# Tuning a minibinder against a putative gamma-glutamylcyclotransferase

The target is a putative gamma-glutamylcyclotransferase from Sinimarinibacterium flocculans.

Target sequence: MSGVTLFVYGSLLAPSVLHSLLDRAPAPLPAQLPGYRCSALRGQRFPGIVPSAGAQTPGALIEVSRRELQWLDAWEDDFFERRRMRVLADRAGERPVQAYVLAPCYRHLLAARGWCVDDFARRHAPACAEAVRRWRRDRDPGLRHTTAQSPPPPR

Starting binder: MLSPRERLLQAAKDSGDPFIVAVVKSYLEDNFDDKEVVDAYIESVLAKAEKEGPNIILKLLRGGQ

Predicted starting complex, target first:
Amino acid sequence: MSGVTLFVYGSLLAPSVLHSLLDRAPAPLPAQLPGYRCSALRGQRFPGIVPSAGAQTPGALIEVSRRELQWLDAWEDDFFERRRMRVLADRAGERPVQAYVLAPCYRHLLAARGWCVDDFARRHAPACAEAVRRWRRDRDPGLRHTTAQSPPPPR
Amino acid sequence: MLSPRERLLQAAKDSGDPFIVAVVKSYLEDNFDDKEVVDAYIESVLAKAEKEGPNIILKLLRGGQ
Repeated sequence: MSGVTLFVYGSLLAPSVLHSLLDRAPAPLPAQLPGYRCSALRGQRFPGIVPSAGAQTPGALIEVSRRELQWLDAWEDDFFERRRMRVLADRAGERPVQAYVLAPCYRHLLAARGWCVDDFARRHAPACAEAVRRWRRDRDPGLRHTTAQSPPPPR
Repeated sequence: MLSPRERLLQAAKDSGDPFIVAVVKSYLEDNFDDKEVVDAYIESVLAKAEKEGPNIILKLLRGGQ
């Protein structure tokens, strides 16, 4: 199987958001990420994780292709760095994975409060999925192939 | 002189897209605290929107993490 095991802990836990990015919602496997703390970010509707001894972050594993990773990397932009680490998966034991970790230059945005996926799913996930679809239309070369227009230049 | 929040709302209106306007209004209602932090972030959003067009506002105010 070509691809990457990705640990997700934030808005990517919402199936509608993940589907909008990948045109599918990969099946999640519950997992725990030791050594990282997950918190809300000031001014954001998504959380971030940072290294924190003794902390654990609940989340899930998904299997994504390298092409799907390109879309996820573009969506996460410079807010996060994708890093290799190990997680504890329910019934599967310890596994090597990758996860999006809050970039050090944005660590000042971490709030003291936790972040709740169920609150996000209820309040924000539908609008987030629509925002993703609109963002992708501007950047999807397939949607632009039938016109004289090119995709926006990379920055 | 317009504040960062007023400039963001104006940029959304100038886009001609009522969904972007709705997203910006919702964001500003939810983020009245941490004014200095939020205003600094809004400045970065406005700078990126100038380079990449107004749909980036949707990405930066909603996030996908």

All structures and outcomes here are computed predictions, not laboratory measurements.

## 1. D34→E and I56→V

Mutating the binder with D34→E and I56→V is expected to enhance affinity. In its loop, D34 only rests against target R42, while the longer glutamate also forms a salt bridge with it. On helix 4, valine gives up I56's faint contact with target W135 and R139. The bridge may help, though neither mutation is tested alone. This variant becomes the current lead.

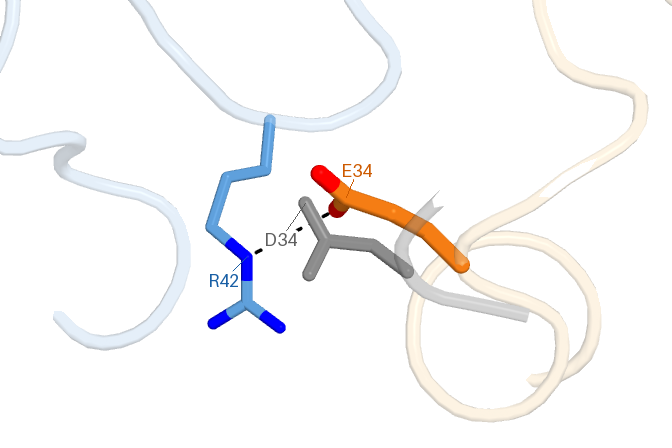
D34→E beside target R42, with the old side chain in gray, the new one in orange and target residues in blue. Only one of the repeated predictions is pictured each time, with dashes for its possible hydrogen bonds; the text goes by what most predictions agree on, which may be fewer bonds.

## 2. F19→Q

F19→Q is expected to reduce affinity sharply. The phenylalanine on helix 2 lies against target E130, A131 and R134, and with glutamine the binder has no reliably modelled position. That helical surface probably needs a flat, nonpolar partner. F19 stays.

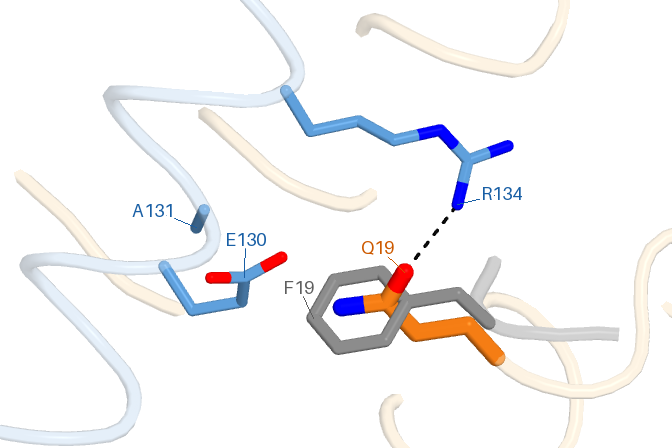
F19→Q with target E130, A131 and R134.

## 3. D17→K and L58→V

A steep drop in affinity is expected from D17→K with L58→V. Loop residue D17 pairs with target R134, while L58 on helix 4 nestles against target A131, R134 and W135. The variant cannot be placed with confidence, perhaps because lysine repels the arginine, valine falls short, or both. The current lead stands.

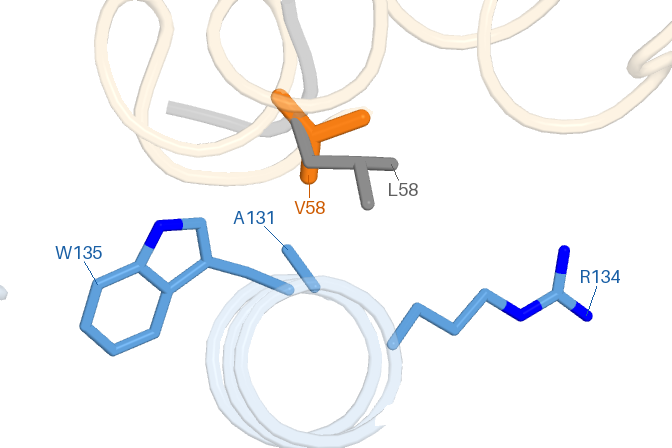
L58→V with target A131, R134 and W135.

## 4. R62→Y

R62→Y is expected to enhance affinity. The arginine on helix 4 touches target F46, W75 and F79 and hydrogen-bonds to W75's backbone. With tyrosine the binder shifts: the ring sits among target R45, W75, A127, C128 and A131, and the residue hydrogen-bonds to R45. A neutral aromatic plausibly suits this partly greasy site with a positive charge at its edge. Binder D30 also regains a salt bridge to target R123, although K48 loses its own to target D77. This is now the current lead.

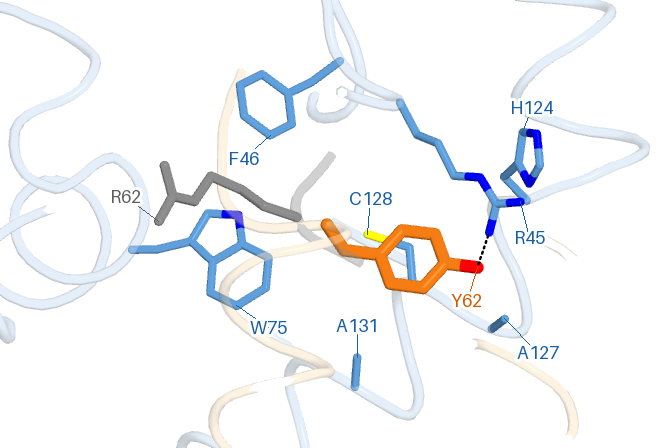
R62→Y among target R45, F46, W75, A127, C128 and A131.

## 5. S44→T and G63→F

Together, S44→T and G63→F are expected to reduce affinity. Position 44 on helix 3 hardly engages the target either way. In the tail, G63 only grazes target F46, W75 and F79, whereas phenylalanine presses against them and against E76 and F80. The added contact does not explain the decline, though the tail may need glycine's flexibility. Neither mutation is kept.

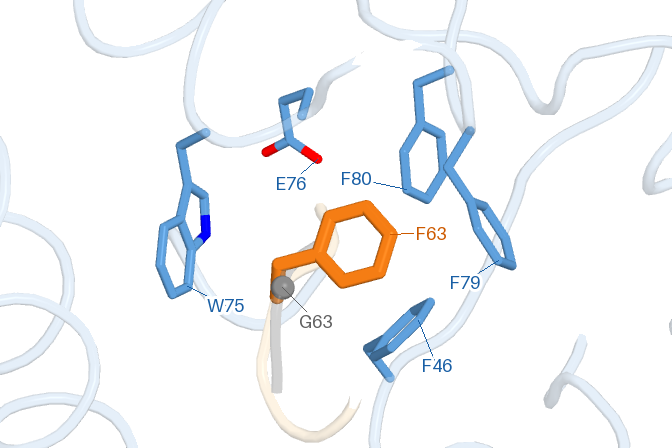
G63→F with target F46, W75, E76, F79 and F80.

## 6. P18→D

P18→D is expected to leave affinity about the same. Neither proline nor aspartate at this spot on helix 2 makes lasting contact with the target, so the current lead keeps P18.

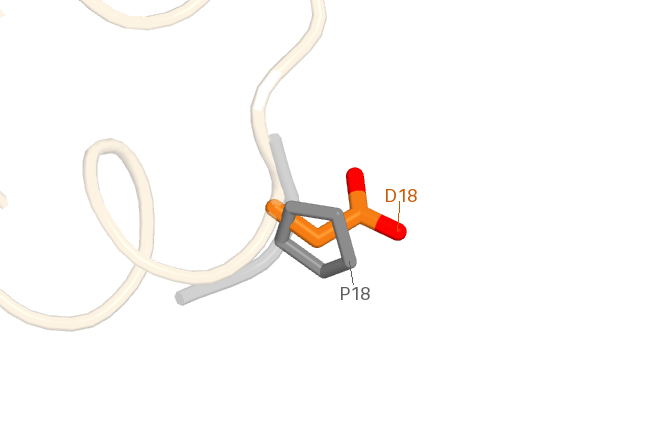
P18→D, with no target residue near enough to draw.

## 7. L60→E

Little change in affinity is expected from L60→E. The leucine on helix 4 just brushes target Q44, and glutamate ends up near the like-charged target D77. Binder D33 also loses its hold on target R42, G43 and R113. Both effects seem tolerated, but the mutation is not adopted.

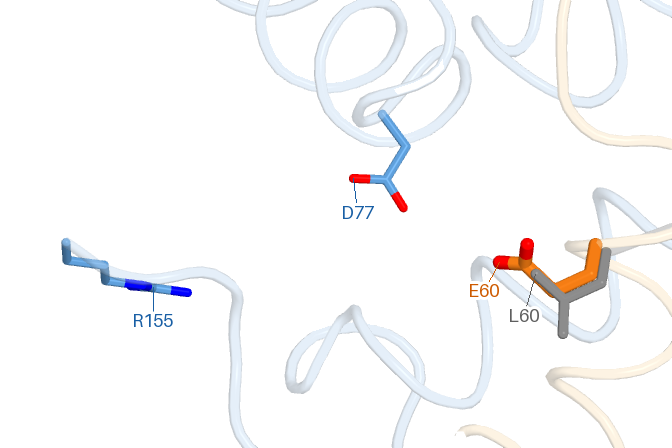
L60→E near target D77 and R155.

## 8. F19→W and L58→K

The pair F19→W and L58→K is expected to reduce affinity. Tryptophan stays on target E130 and R134 but trades A127 for P152 and P153 in the target's tail. Lysine gains a salt bridge to target D138 while leaving A131. Close nonpolar packing on these alanines may matter more than the new charge pair. The current lead is unchanged.

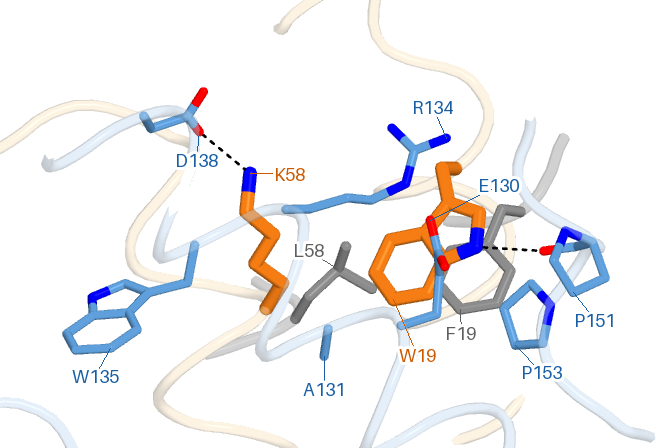
F19→W and L58→K with target E130, A131, R134, W135, D138 and P153.

## 9. K48→R and L60→K

With K48→R and L60→K, affinity is expected to rise. K48 on helix 3 has no stable partner in the current lead, but arginine forms a salt bridge to target D77. Lysine at 60 replaces a glancing contact with bridges to target D77 and D78. Positive charge appears to suit this acidic loop, though the two contributions cannot be separated. Both mutations join the current lead.

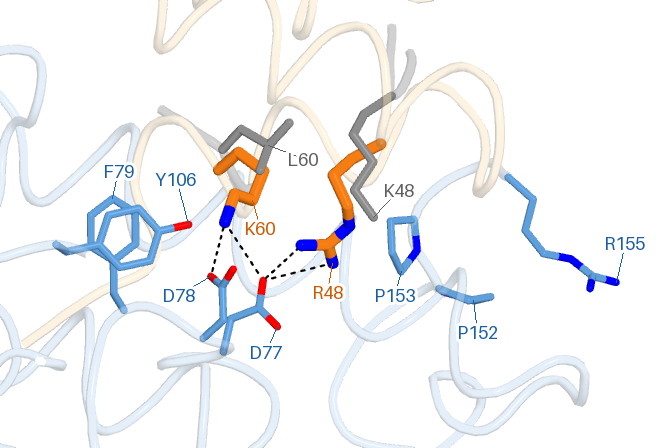
L60→K and K48→R near target D77, D78 and F79.

## 10. G64→W and Q65→I

G64→W with Q65→I is expected to reduce affinity greatly. G64's backbone hydrogen bond to target S11 gives way to tryptophan packing against target S11, W75, F120 and C128. At the binder's last position, isoleucine keeps main-chain bonds to target S11 and E76 but cannot make glutamine's side-chain bond to the backbone of target Y9. Crowding or lost polar contacts could be responsible, and both mutations are dropped.

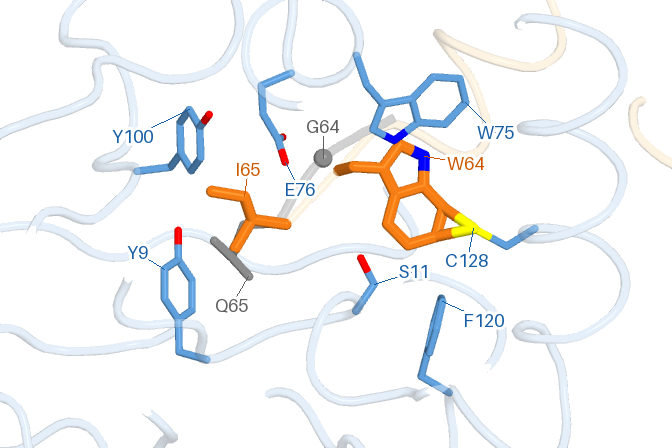
Q65→I and G64→W with target Y9, S11, W75, E76, F120 and C128.

## 11. R48→L and Q65→E

Affinity is expected to hold roughly steady with R48→L and Q65→E. Leucine gives up the bridge to target D77. Glutamate, shaped much like glutamine, preserves the hydrogen bond to the backbone of target Y9 and adds one to G10. Either both changes are mild or they offset each other. The current lead remains.

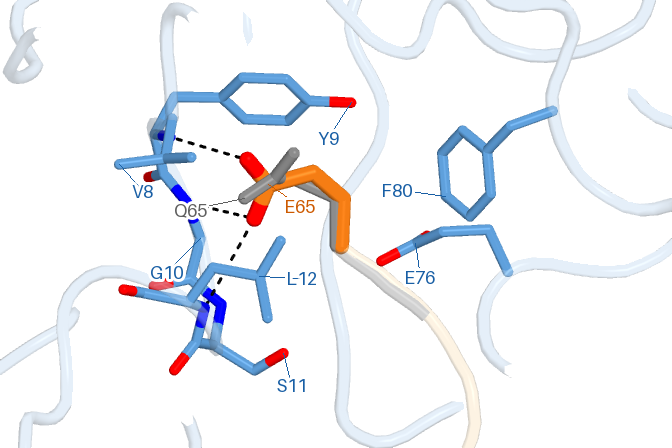
Q65→E with target V8, Y9, G10, S11, L12, E76 and F80.

## 12. L58→H and G64→D

A large loss of affinity is expected for L58→H with G64→D. Histidine retains leucine's contacts with target A131 and R134, adding W135 and a hydrogen bond to A131's backbone. Aspartate loses glycine's bond to target S11 and lands beside the negative target E76. Repulsion is a plausible cause, though histidine may share the blame. The variant is set aside.

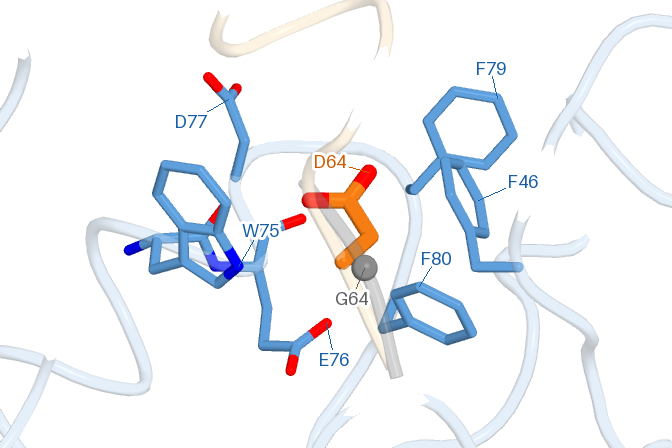
G64→D with target F46, E76, D77, F79 and F80.

## 13. V23→I and Q65→F

V23→I and Q65→F are jointly expected to reduce affinity. Position 23 on helix 2 merely exchanges a light touch on target R45 for one on A127. Phenylalanine lies against target Y9, E76, F80 and Y100 but, like isoleucine, lacks the side-chain bond to Y9's backbone, which may be the cost. Neither is carried forward.

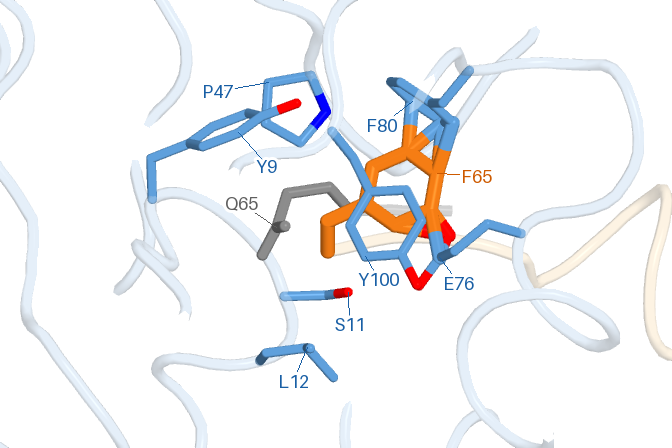
Q65→F with target Y9, S11, L12, E76, F80 and Y100.

## 14. P18→D

Tried on the current lead, which now carries R48 and K60, P18→D is expected to make no real difference to affinity. The position still has no steady partner on the target, and proline stays.

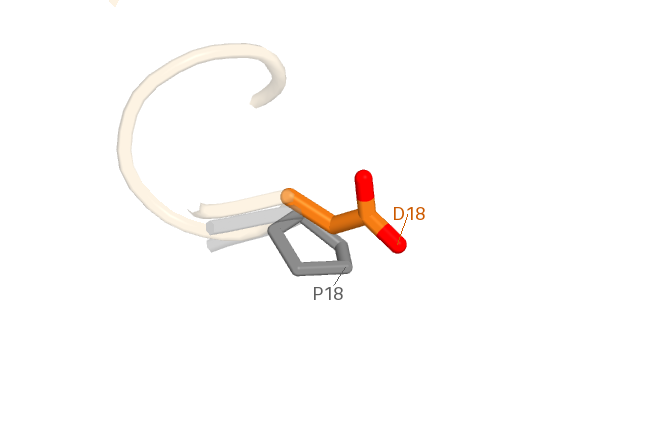
P18→D, with no target residue within drawing range.

## 15. S26→T and K59→Y

S26→T with K59→Y is expected to give similar affinity. On helix 2, threonine loses serine's hydrogen bonds to target R45. On helix 4, tyrosine abandons lysine's contacts with target W75 and D77, keeps W135, and hydrogen-bonds to target D138 and the backbone of R134. The new bonds may compensate for the old, and the current lead holds.

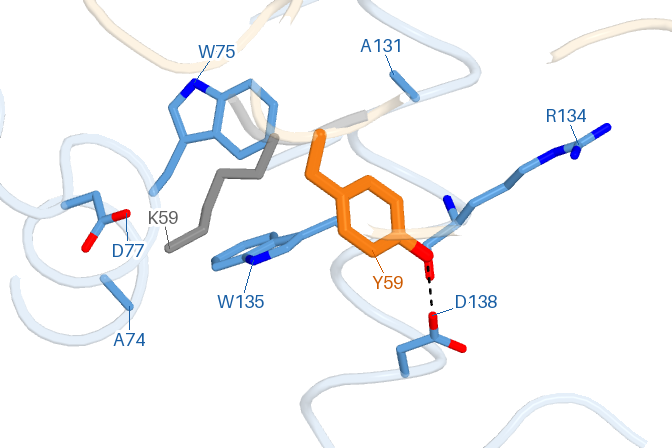
K59→Y with target W75, D77, R134, W135 and D138.

## 16. D17→E and G64→R

Combining D17→E and G64→R is expected to reduce affinity. Glutamate maintains the salt bridge to target R134. Arginine keeps the backbone bond to target S11, reaches F46, E76, F79 and F80, and pairs with D77. These contacts look favorable, so the cause may be that the tail needs glycine's backbone freedom. The mutations are discarded.

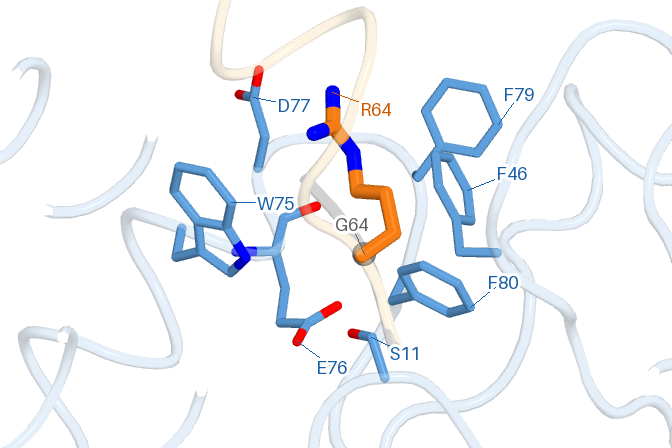
G64→R with target S11, F46, E76, D77, F79 and F80.

## 17. F32→K and V56→I

F32→K and V56→I are expected to enhance affinity. Loop residue F32 only skims target R113, and lysine has no steady partner. Isoleucine, the starting residue at 56, regains a faint contact with target W135. These contacts explain little, but helix 4 may seat better: binder N55 now touches target R134, and K59 hydrogen-bonds to the backbone of target W75. The variant takes over as the current lead.

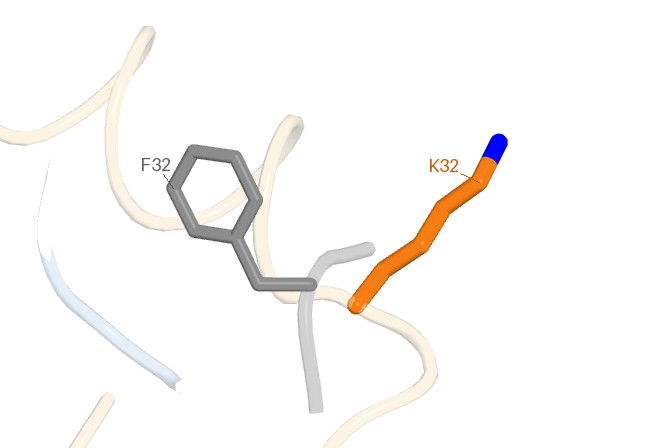
F32→K, with the old binder overlaid on the new pose and no target residue near enough to draw.

## 18. K59→E and Q65→K

Affinity is expected to fall steeply with K59→E and Q65→K. Glutamate finds target R139 but forfeits lysine's bridge to target D77 and its bonds to the backbone of A74 and W75. Lysine at 65 leaves the pocket formed by target V8 through L12 and merely touches D77. Either loss could be costly, and the current lead is retained.

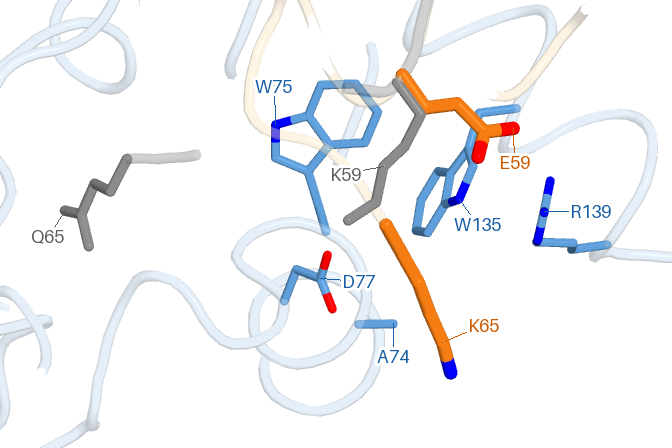
Q65→K and K59→E with target A74, W75, D77, W135 and R139, the old binder overlaid on the new pose.

## 19. Y27→Q and Q65→M

Y27→Q with Q65→M is expected to reduce affinity substantially. On helix 2, glutamine keeps tyrosine's hydrogen bond to the backbone of target G43 and adds one to R45, but no longer packs against G43. Methionine occupies the terminal pocket without the side-chain bond to target Y9. Either may contribute, and neither is kept.

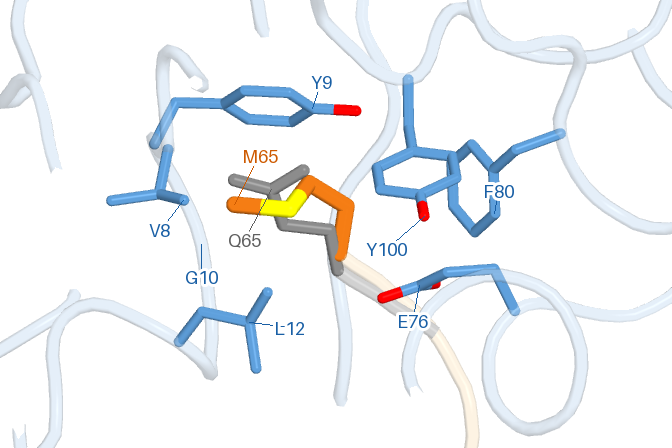
Q65→M with target V8, Y9, G10, L12, E76, F80 and Y100.

## What this target wants

The best design is variant 17, carrying F32→K, D34→E, K48→R, L60→K and R62→Y. It has a confidently modelled interface and is expected to bind far better than the starting binder.

Final binder: MLSPRERLLQAAKDSGDPFIVAVVKSYLEDNKDEKEVVDAYIESVLARAEKEGPNIILKKLYGGQ

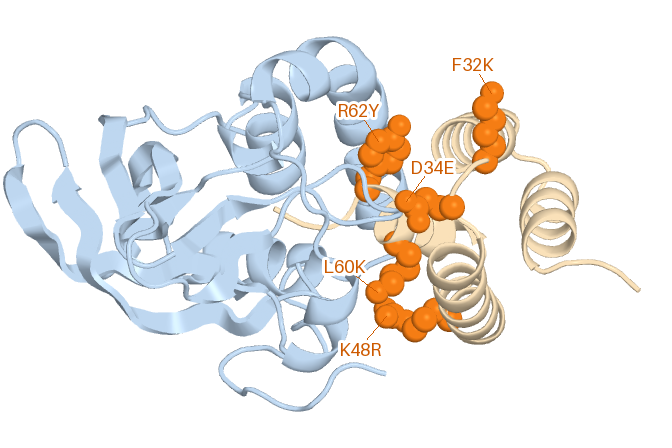
The final complex, with the target in pale blue, the binder in pale orange and side chains that differ from the start as orange spheres.

The predictions favor nonpolar packing on the target helix spanning A127 to W135, supplied by binder F19 and L58, with Y62 linking that helix to target R45 and W75. The clearest evidence is for F19 and Y62, whose positions were mutated alone.

Around this core, they favor complementary charge. Binder R48, K59 and K60 face the acidic target loop at D77 and D78, while binder D17, D30 and E34 meet target arginines. Binder S26 and Y27 add hydrogen bonds to target R45 and G43.

In the tail, the predictions favor glycine at 63 and 64, followed by glutamine or glutamate at 65 to hydrogen-bond with the backbone of target Y9. Although the evidence comes from paired mutations, they argue against side chains at 63 or 64, hydrophobic residues or lysine at 65, smaller or polar replacements for L58, and negative charge at 59. Extra contacts alone are a poor guide, since several variants add them and still lose predicted affinity.